Nanobody variants against bacteriocin-protection protein

The nanobody covers a mostly nonpolar patch of the target, bacteriocin-protection protein. The patch is built from helix residues Ala123, Val126, Ala127, Ala128, Met136, Val139, Arg143 and Trp148, with Gly129 and Met131 in a connecting loop. Structures and outcomes alike were computed, not measured: whether a substitution helped, hurt or did nothing is a prediction. Residues are numbered sequentially along each chain as shown, not by an antibody scheme.

Target: MARRGTRLSTKTAPSTPITTSRSTPAARVTNKDPETISFPSPTDFNAWLLTNGTTTPSGIWLKIAKKASCIPSVSYDEAIDTALCHGWIDGQRKVLDGNYFVQRFTPRRRNSLWSKRNVDKAAALVAAGRMHDTGMAEVDAARADGRWDSAYAGPATMQVPADFAAALQMNQKAGEAFERLGRSARFPFLWRVTTAKKEETRRRRIDTFVEMLARGETLT

Starting nanobody: QVKLEESGGGSVQAGGSLRLSCAASGHTSSRYSMGWFRQVPGKEREGVARIYVPFGFTWYADSVRDRFTISQDNAKNTVYLQMNSLKLEDTAIYYCTLEKYRGGFGPESADVWGQGTQVTVSS

Predicted structure:
């Protein structure tokens, strides 16, 4: 009877991520530096997100092999789709070396804006049945507070709501500051006013924004 | 208990159009998708198009994207597949499907299948 070695045939995780970042145990009291991890396939990334996606608020640097390297790796396009399925989103890219680049992936933050690209991708992923509950929760939240529909409107077409316009007219400094803003700088104000769900919240945001503008401040 | 009533198949020359219909009855779930799979004899069934009915979100296989359009009429509990610019390769049996949304598994299965509708594209 042949005896099998348990260490050689045992896997505790469905993927074999390669972790290249760490923090000193004594230095990480309340947070952790994002790990740098690679996956050979979107299936392995998905398995990692199933296990870790709700317990990794700092996100990861996803190490993606360049095509020329011939190293098995999840592609960037595959990673975006996989991340969206779990309520995660891509961010900054950095060069690593001749074989890899690293791509930031994090859980989506509350109230983060949705791009048209990501709305279109997420809609297709829902329709394909690929969206997990955590990803669906982010879609539901964005649809409920207007961020979903705002992705299609874009900055170029958003109008100043009548109540905000009236408040700006009543404060000359704020009105003049708002008129000096370019389209891109106006958009955060308009979006937050138009997406307020309660009249109380909407009024409070208008009052706050008028005061900010009167002081020469802007939103990022 | 859920029933799918299909219609609209037939024969058409390449470059032509057909519209498939599928009406659902007896359905009780609030989160569900409807759509079509197709099967060429000797091959596995493949997903063609799906719609997540509560939101109207659509998905298409790459082979039919921009040529096929799935839509819904909620008043009639019916989905439609408009098939334009048909090719010889589109010849297949088309099955209307319904799936309770479970998430994470993709379009590889369905809970309910229609009887199938033949679509034949000729040169």
């Amino acid at each position: 009877m042949a005896r099998r070695g348990t260490r050689l045939s045992t896997k505790t995780a469905p993927s074999t991520p390669i972790t290249t970042s760490r923090s000193t145990p004594a230095a990480r009291v309340t947070n952790k530096d994002p790990e740098t991890i690679s996956f050979p396939s979107p299936t392995d990334f998905n398995a990692w997100l199933l296990t870790n996606g709700t317990t990794t608020p700092s996100g990861i640097w996803l190490k993606i092999a360049k095509k020329a390297s011939c190293i098995p790796s999840v592609s960037y396009d595959e990673a975006i789709d996989t991340a969206l399925c779990h309520g995660w989103i891509d961010g900054q890219r950095k060069v690593l070396d001749g074989n890899y680049f690293v791509q930031r992936f994090t859980p989506r933050r509350r109230n983060s804006l949705w791009s048209k690209r990501n709305v279109d991708k997420a809609a297709a992923l829902v329709a394909a049945g690929r969206m997990h509950d955590t990803g669906m929760a982010e879609v539901d939240a964005a649809r409920a507070d207007g961020r979903w529909d705002s992705a299609y409107a874009g900055p170029a077409t958003m109008q100043v709501p009548a109540d905000f316009a009236a408040a700006l007219q009543m404060n000359q400094k704020a009105g003049e500051a708002f008129e000096r803003l370019g389209r891109s700088a106006r958009f955060p104000f308009l979006w937050r006013v138009t997406t307020a769900k309660k009249e109380e919240t909407r009024r409070r945001r208008i009052d706050t924004f008028v005061e900010m503008l009167a002081r020469g401040e802007t939103l990022t | 208990q859920v029933k799918l009533e299909e219609s609209g198949g037939g024969s058409v020359q390449a470059g032509g159009s057909l519209r498939l219909s599928c009406a659902a009855s007896g359905h009780t779930s609030s989160r569900y998708s409807m759509g079509w799979f197709r099967q060429v004899p000797g091959k596995e069934r493949e997903g063609v198009a799906r719609i997540y009915v509560p939101f109207g979100f659509t998905w298409y296989a790459d082979s039919v994207r921009d040529r096929f359009t799935i839509s819904q009429d909620n008043a009639k509990n019916t989905v439609y597949l408009q098939m334009n610019s048909l090719k010889l390769e589109d010849t297949a049996i088309y099955y209307c499907t319904l799936e309770k949304y479970r998430g994470g598994f993709g379009p590889e299965s369905a809970d309910v299948w229609g009887q199938g509708t033949q679509v034949t594209v000729s040169s």

In the starting model, CDR2 of the binder supplied most of the side-chain contact. Its Phe57 lay among target residues Ala123, Val126, Val139 and Trp148, Tyr52 rested on Val126 and Met136, Phe55 covered Arg143, and Trp59 sat against Ala127 and Ala128. The side chain of Arg50 hydrogen-bonded to the backbone of Ala127. From CDR3, Tyr101 touched Val126, Gly129, Met131 and Met136 and hydrogen-bonded to the Met131 backbone. Gly104, Phe105 and Gly106 formed backbone-to-backbone hydrogen bonds with Gly129, and Pro107 lay on Ala128.

1. Y52M + T58I changed two CDR2 residues of the starting design. The variant was predicted to bind far worse, and the starting design stayed in place. Tyr52 had rested on the target's Val126 and Met136, while Thr58 only grazed Ala123, Ala124 and Ala127. The variant could not be placed reliably on the target, so its new contacts are unknown. Losing the aromatic ring at position 52 may have hurt, but this pair alone cannot separate the two substitutions.

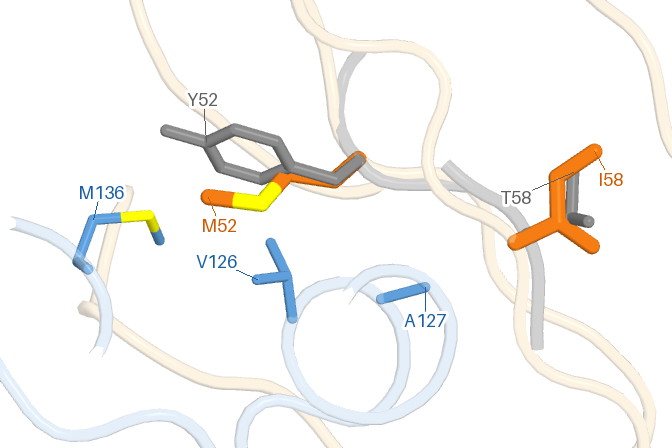
Y52M + T58I laid onto the earlier design's pose, with old side chains gray, new ones orange, and target residues Val126, Ala127 and Met136 blue. In every panel, a dashed line is a polar contact in that particular model; a bond that most other predictions lack is treated as absent in the text.

2. T58I was then made alone on the starting design. It ranked about the same, so it was not carried forward. Ile58 still only brushed the target, at Ala124 and Ala127, and the contact between the binder's Pro107 and Ala128 disappeared. The extra nonpolar bulk probably found too little surface to cover. Since T58I alone was nearly neutral, the loss in the previous variant more likely came from Y52M, or from the two together.

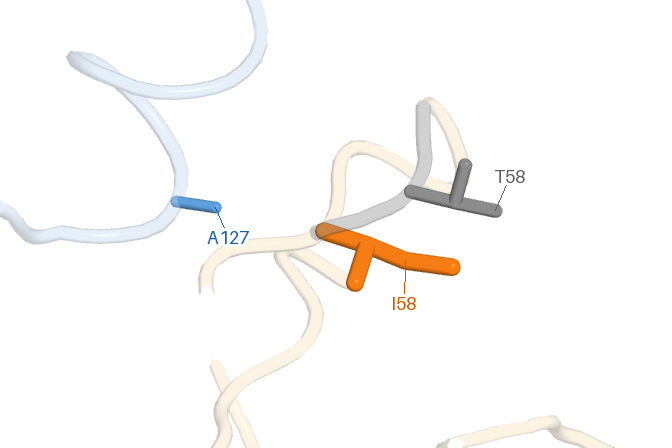
T58I in CDR2, beside target residue Ala127.

3. R50N replaced a long, positively charged CDR2 side chain with a short, neutral, polar one. This variant was predicted to bind better and became the best design so far. Arg50 had hydrogen-bonded to the backbone of the target's Ala127. Asn50 kept that bond and added both a hydrogen bond and close contact with the target's Arg4. The binder also settled differently: Phe37 now met Ala2 and Arg4, and Trp59 reached Arg4, while the backbone bonds from Gly104, Phe105 and Gly106 to Gly129 were lost. A likely reason for the gain is that Asn50 sits beside Arg4 without setting two positive charges against each other.

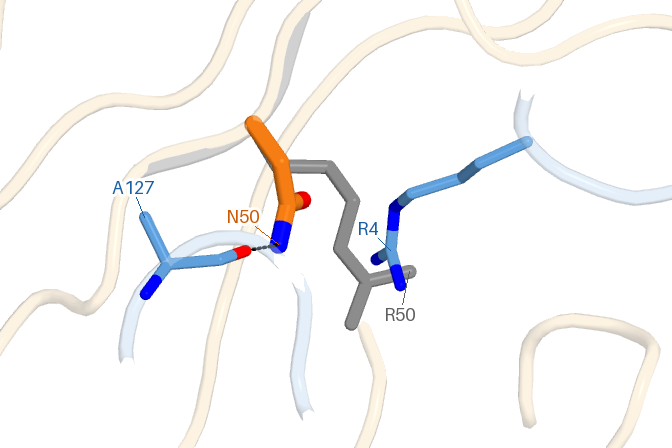
R50N, with the old binder laid onto the new pose, near target residues Arg4 and Ala127.

4. P107R, in CDR3, was made on the design carrying R50N. It ranked about the same, and Pro107 was kept. Pro107 had no lasting contact in the best design so far, whereas Arg107 lay against the target's Ala128 and formed a backbone-to-backbone hydrogen bond with it. The binder shifted again, restoring the backbone bonds from Gly104, Phe105 and Gly106 to Gly129. In exchange, Phe37 lost Ala2 and Arg4, and Asn50 lost its close packing with Arg4. Gains and losses seem to have roughly cancelled.

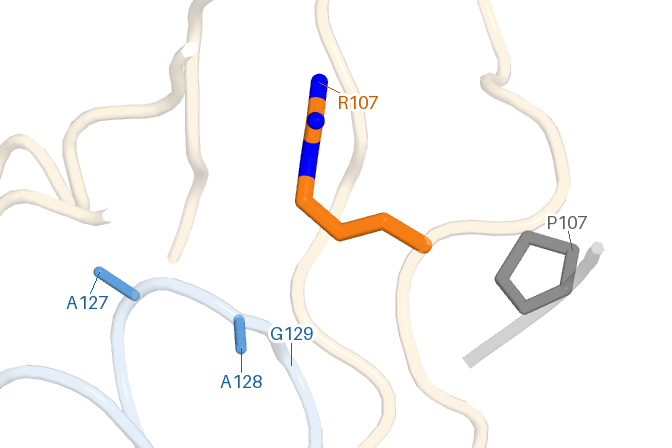
P107R, with the old binder laid onto the new pose, near target residues Ala127, Ala128 and Gly129.

5. G104A + E108F altered two CDR3 positions. The pair was predicted to impair binding severely and was dropped. In the best design so far, Gly104 shared a backbone-to-backbone hydrogen bond with the target's Met131, and Glu108 lay against Met1. No trustworthy placement was found for the variant. Added bulk at either position could have disturbed the fit, and nothing here shows which substitution mattered more.

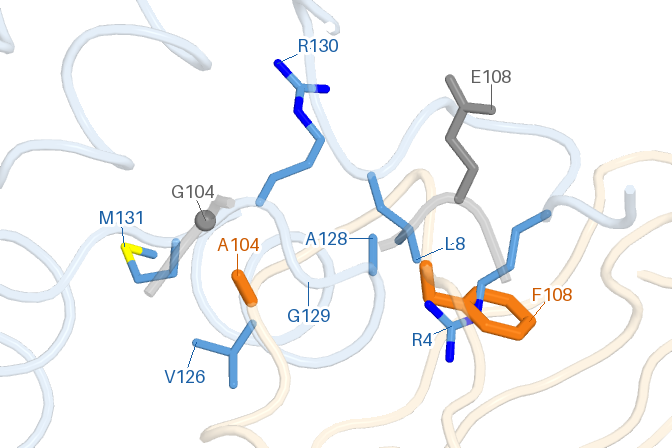
G104A + E108F laid onto the earlier design's pose, near target residues Arg4, Gly129 and Met131.

6. F57H + G106W combined a CDR2 substitution with one in CDR3. It ranked far lower than the best design so far, which was retained. Phe57 had been surrounded by the target's Ala123, Val126, Val139 and Trp148, while Gly106 had no lasting contact. The variant's position on the target was uncertain. Histidine is more polar than phenylalanine and may suit these nonpolar neighbors poorly, although the bulky Trp106 could share the blame.

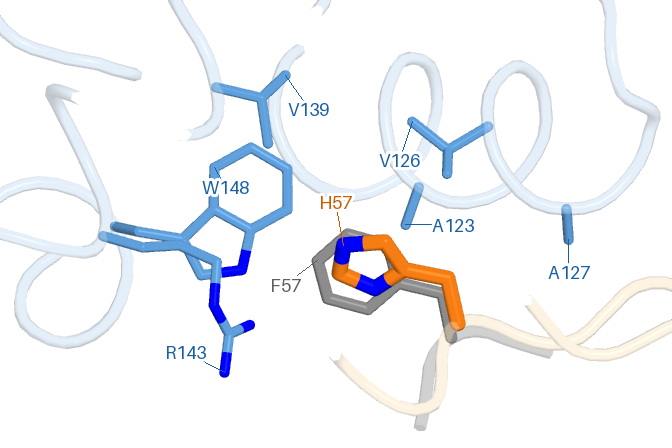
F57H in CDR2, near target residues Ala123, Val126, Val139 and Trp148.

7. F55L was a single CDR2 substitution. It was predicted to bind far worse, so Phe55 stayed. The phenylalanine had touched the target's Val139 and Arg143, and the leucine kept only Arg143. Leucine is nonpolar too, but it is smaller and has no aromatic ring, and that ring was probably the better partner for the positively charged Arg143.

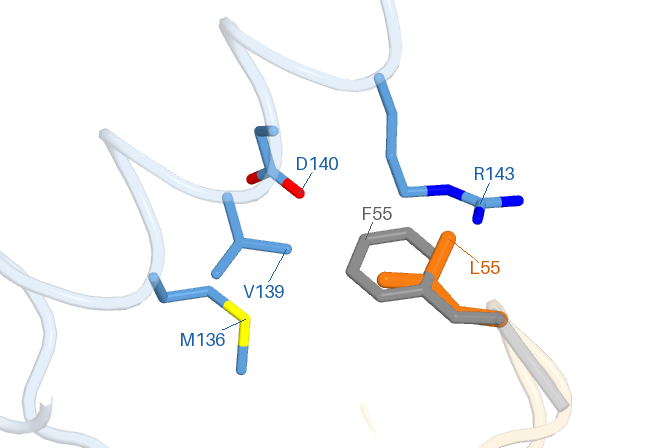
F55L in CDR2, near target residues Val139 and Arg143.

8. K100Y + E108S changed two CDR3 residues. The variant was predicted to improve binding and, with R50N already in place, became the best design so far. Neither Lys100 nor Tyr100 made a lasting contact with the target. Glu108 had lain against Met1, and Ser108 only skimmed Met1 and Ala2. The clearer change was at the neighboring Tyr101, whose side chain gained hydrogen bonds to the backbone of the target's His132 and Asp133 and to the Asp133 side chain. It gave up its packing against Gly129 and Met131, and the binder's Arg31 lost a salt bridge with Asp133. The new polar bonds of Tyr101 may account for the gain, but the two substitutions were never tested apart.

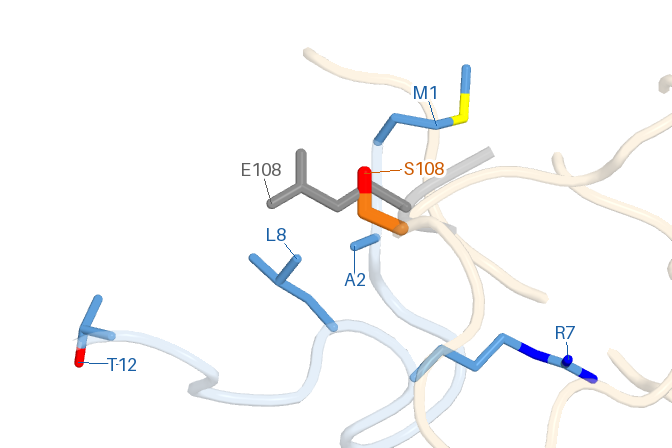
E108S in CDR3, near target residues Met1 and Ala2.

9. F55L + G104R joined a CDR2 substitution to one in CDR3. It was predicted to bind far worse and was not kept. Phe55 had covered the target's Arg143, and Gly104 had held its backbone bond with Met131. The variant could not be positioned with confidence. F55L had already been very costly by itself in an earlier background, so it may explain much of this loss, and the effect of Arg104 remains unresolved.

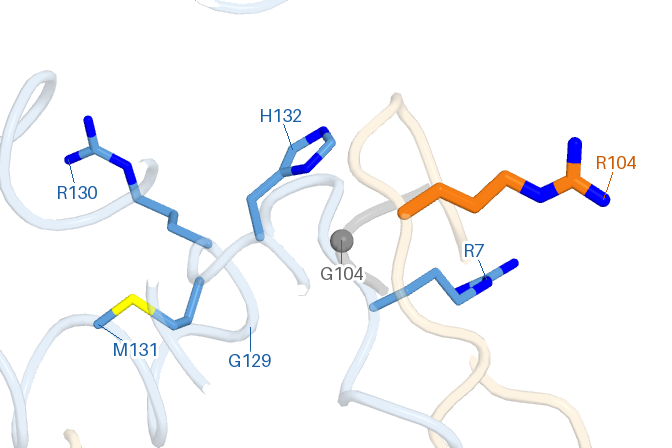
G104R in CDR3, near target residues Gly129, Met131 and His132.

10. F57L + P107D again paired CDR2 with CDR3. Its predicted binding was far worse, and the best design so far was unchanged. Phe57 still sat among the target's Ala123, Val126, Val139 and Trp148, and Pro107 had no lasting contact. The model gave no dependable placement. Leucine is nonpolar but lacks the aromatic ring, which may be what these neighbors favor, yet the negative charge of Asp107 could also have contributed.

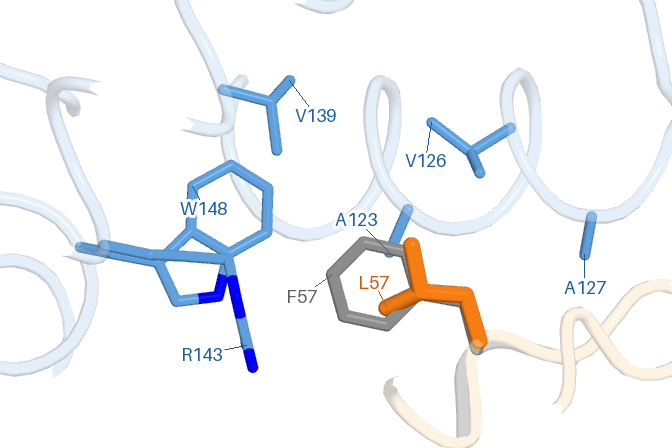
F57L laid onto the earlier design's pose, near target residues Ala123, Val126, Val139 and Trp148.

11. E99Q removed a negative charge from CDR3 with little change in size. This single substitution was predicted to impair binding severely, and Glu99 was kept. Glu99 had made only slight contact with the target's Arg4, and Gln99 made none that lasted. The binder moved, and Tyr101 lost its hydrogen bonds to the backbone of His132 and Asp133. The loss probably reflects the missing attraction between a negative side chain and the positive Arg4.

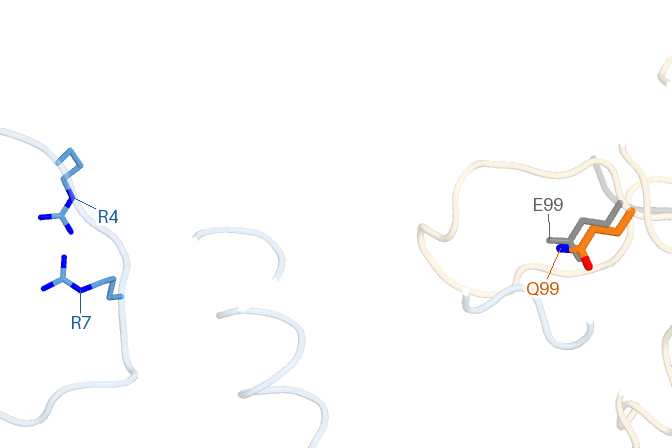
E99Q in CDR3, near target residues Arg4 and Arg7.

12. Y101R tested a positive, non-aromatic side chain in CDR3. It ranked lower than the best design so far, a plain loss though not among the largest, and was set aside. Tyr101 had hydrogen-bonded to the backbone of the target's Met131, His132 and Asp133 and to the Asp133 side chain, while also resting on Met136. Arg101 kept none of this. As the binder shifted, Arg31 formed a salt bridge with Asp140, Phe55 reached Met136 and Phe105 met Asn46. Meanwhile Phe57 lost Val139, Phe105 lost Leu50, and the Gly103 backbone lost its hydrogen bond to His132. The new contacts apparently did not make up for the tyrosine.

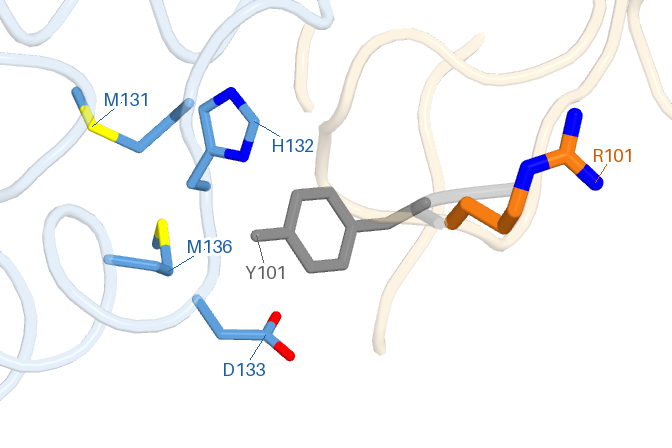
Y101R in CDR3, near target residues Met131, His132, Asp133 and Met136.

13. N50D + Y101W changed one residue in CDR2 and one in CDR3. The variant was predicted to bind far worse and was rejected. Asn50 had bonded to the target's Arg4 and to the Ala127 backbone, and Tyr101 had its hydrogen bonds across Met131 to Asp133. The variant's placement was unreliable. Tryptophan keeps an aromatic ring but lacks tyrosine's hydroxyl group, a plausible cause, though the effect of Asp50 cannot be separated from it.

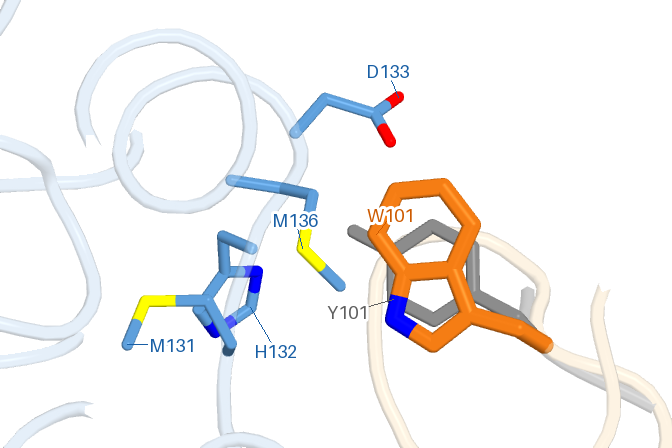
Y101W laid onto the earlier design's pose, near target residues Met131, His132, Asp133 and Met136.

14. G35K + G104I replaced a glycine in CDR1 and another in CDR3. It ranked far lower, and both glycines were retained. Gly35 had no lasting contact with the target, while Gly104 held its backbone bond with Met131. No reliable position emerged for the variant. Both substitutions add considerable bulk where there had been no side chain, and either might have upset the fit.

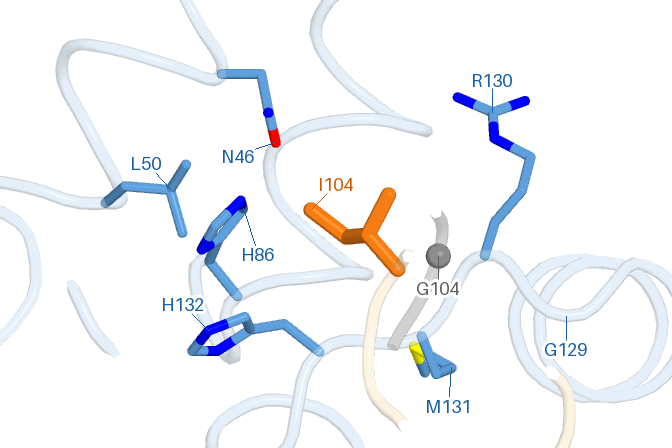
G104I in CDR3, near target residues Leu50, Gly129, Met131 and His132.

The best design overall was the one carrying R50N + K100Y + E108S, predicted to bind far better than the starting nanobody.

Final nanobody: QVKLEESGGGSVQAGGSLRLSCAASGHTSSRYSMGWFRQVPGKEREGVANIYVPFGFTWYADSVRDRFTISQDNAKNTVYLQMNSLKLEDTAIYYCTLEYYRGGFGPSSADVWGQGTQVTVSS

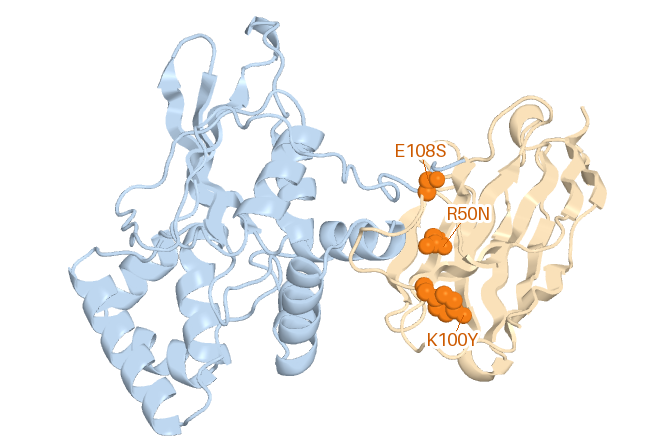
The whole final complex, with the target pale blue, the binder pale orange, and the side chains that differ from the start shown as orange spheres.

What this target wants from a binder, as far as the predictions go, is an aromatic CDR2 surface flanked by well-matched polar contacts. They favor phenylalanine at binder position 55, against the target's Arg143, where leucine alone was very costly. They also favor phenylalanine at 57, among Ala123, Val126, Val139 and Trp148, and tyrosine at 52, on Val126 and Met136, though the substitutions at these two positions were tried only in pairs.

Around the target's Arg4, the predictions favor a short, neutral, polar asparagine at 50 over arginine, and a negative glutamate at 99 over glutamine. Aspartate at 50 remains unresolved. At 101 they favor tyrosine, which combines an aromatic ring with hydrogen bonding along Met131 to Asp133. Arginine there was worse, and tryptophan failed only alongside another change.

Glycine at 104 looks worth keeping for its backbone bond with Met131: every variant with a larger residue there did far worse, but always with a second substitution. Positions 58 and 107 tolerated isoleucine and arginine respectively, with little effect. Tyrosine at 100 and serine at 108 helped as a pair, so their separate value is unknown. The main things to avoid are trimming the CDR2 aromatics, placing positive charge beside Arg4, and giving up the hydrogen bonds of Tyr101.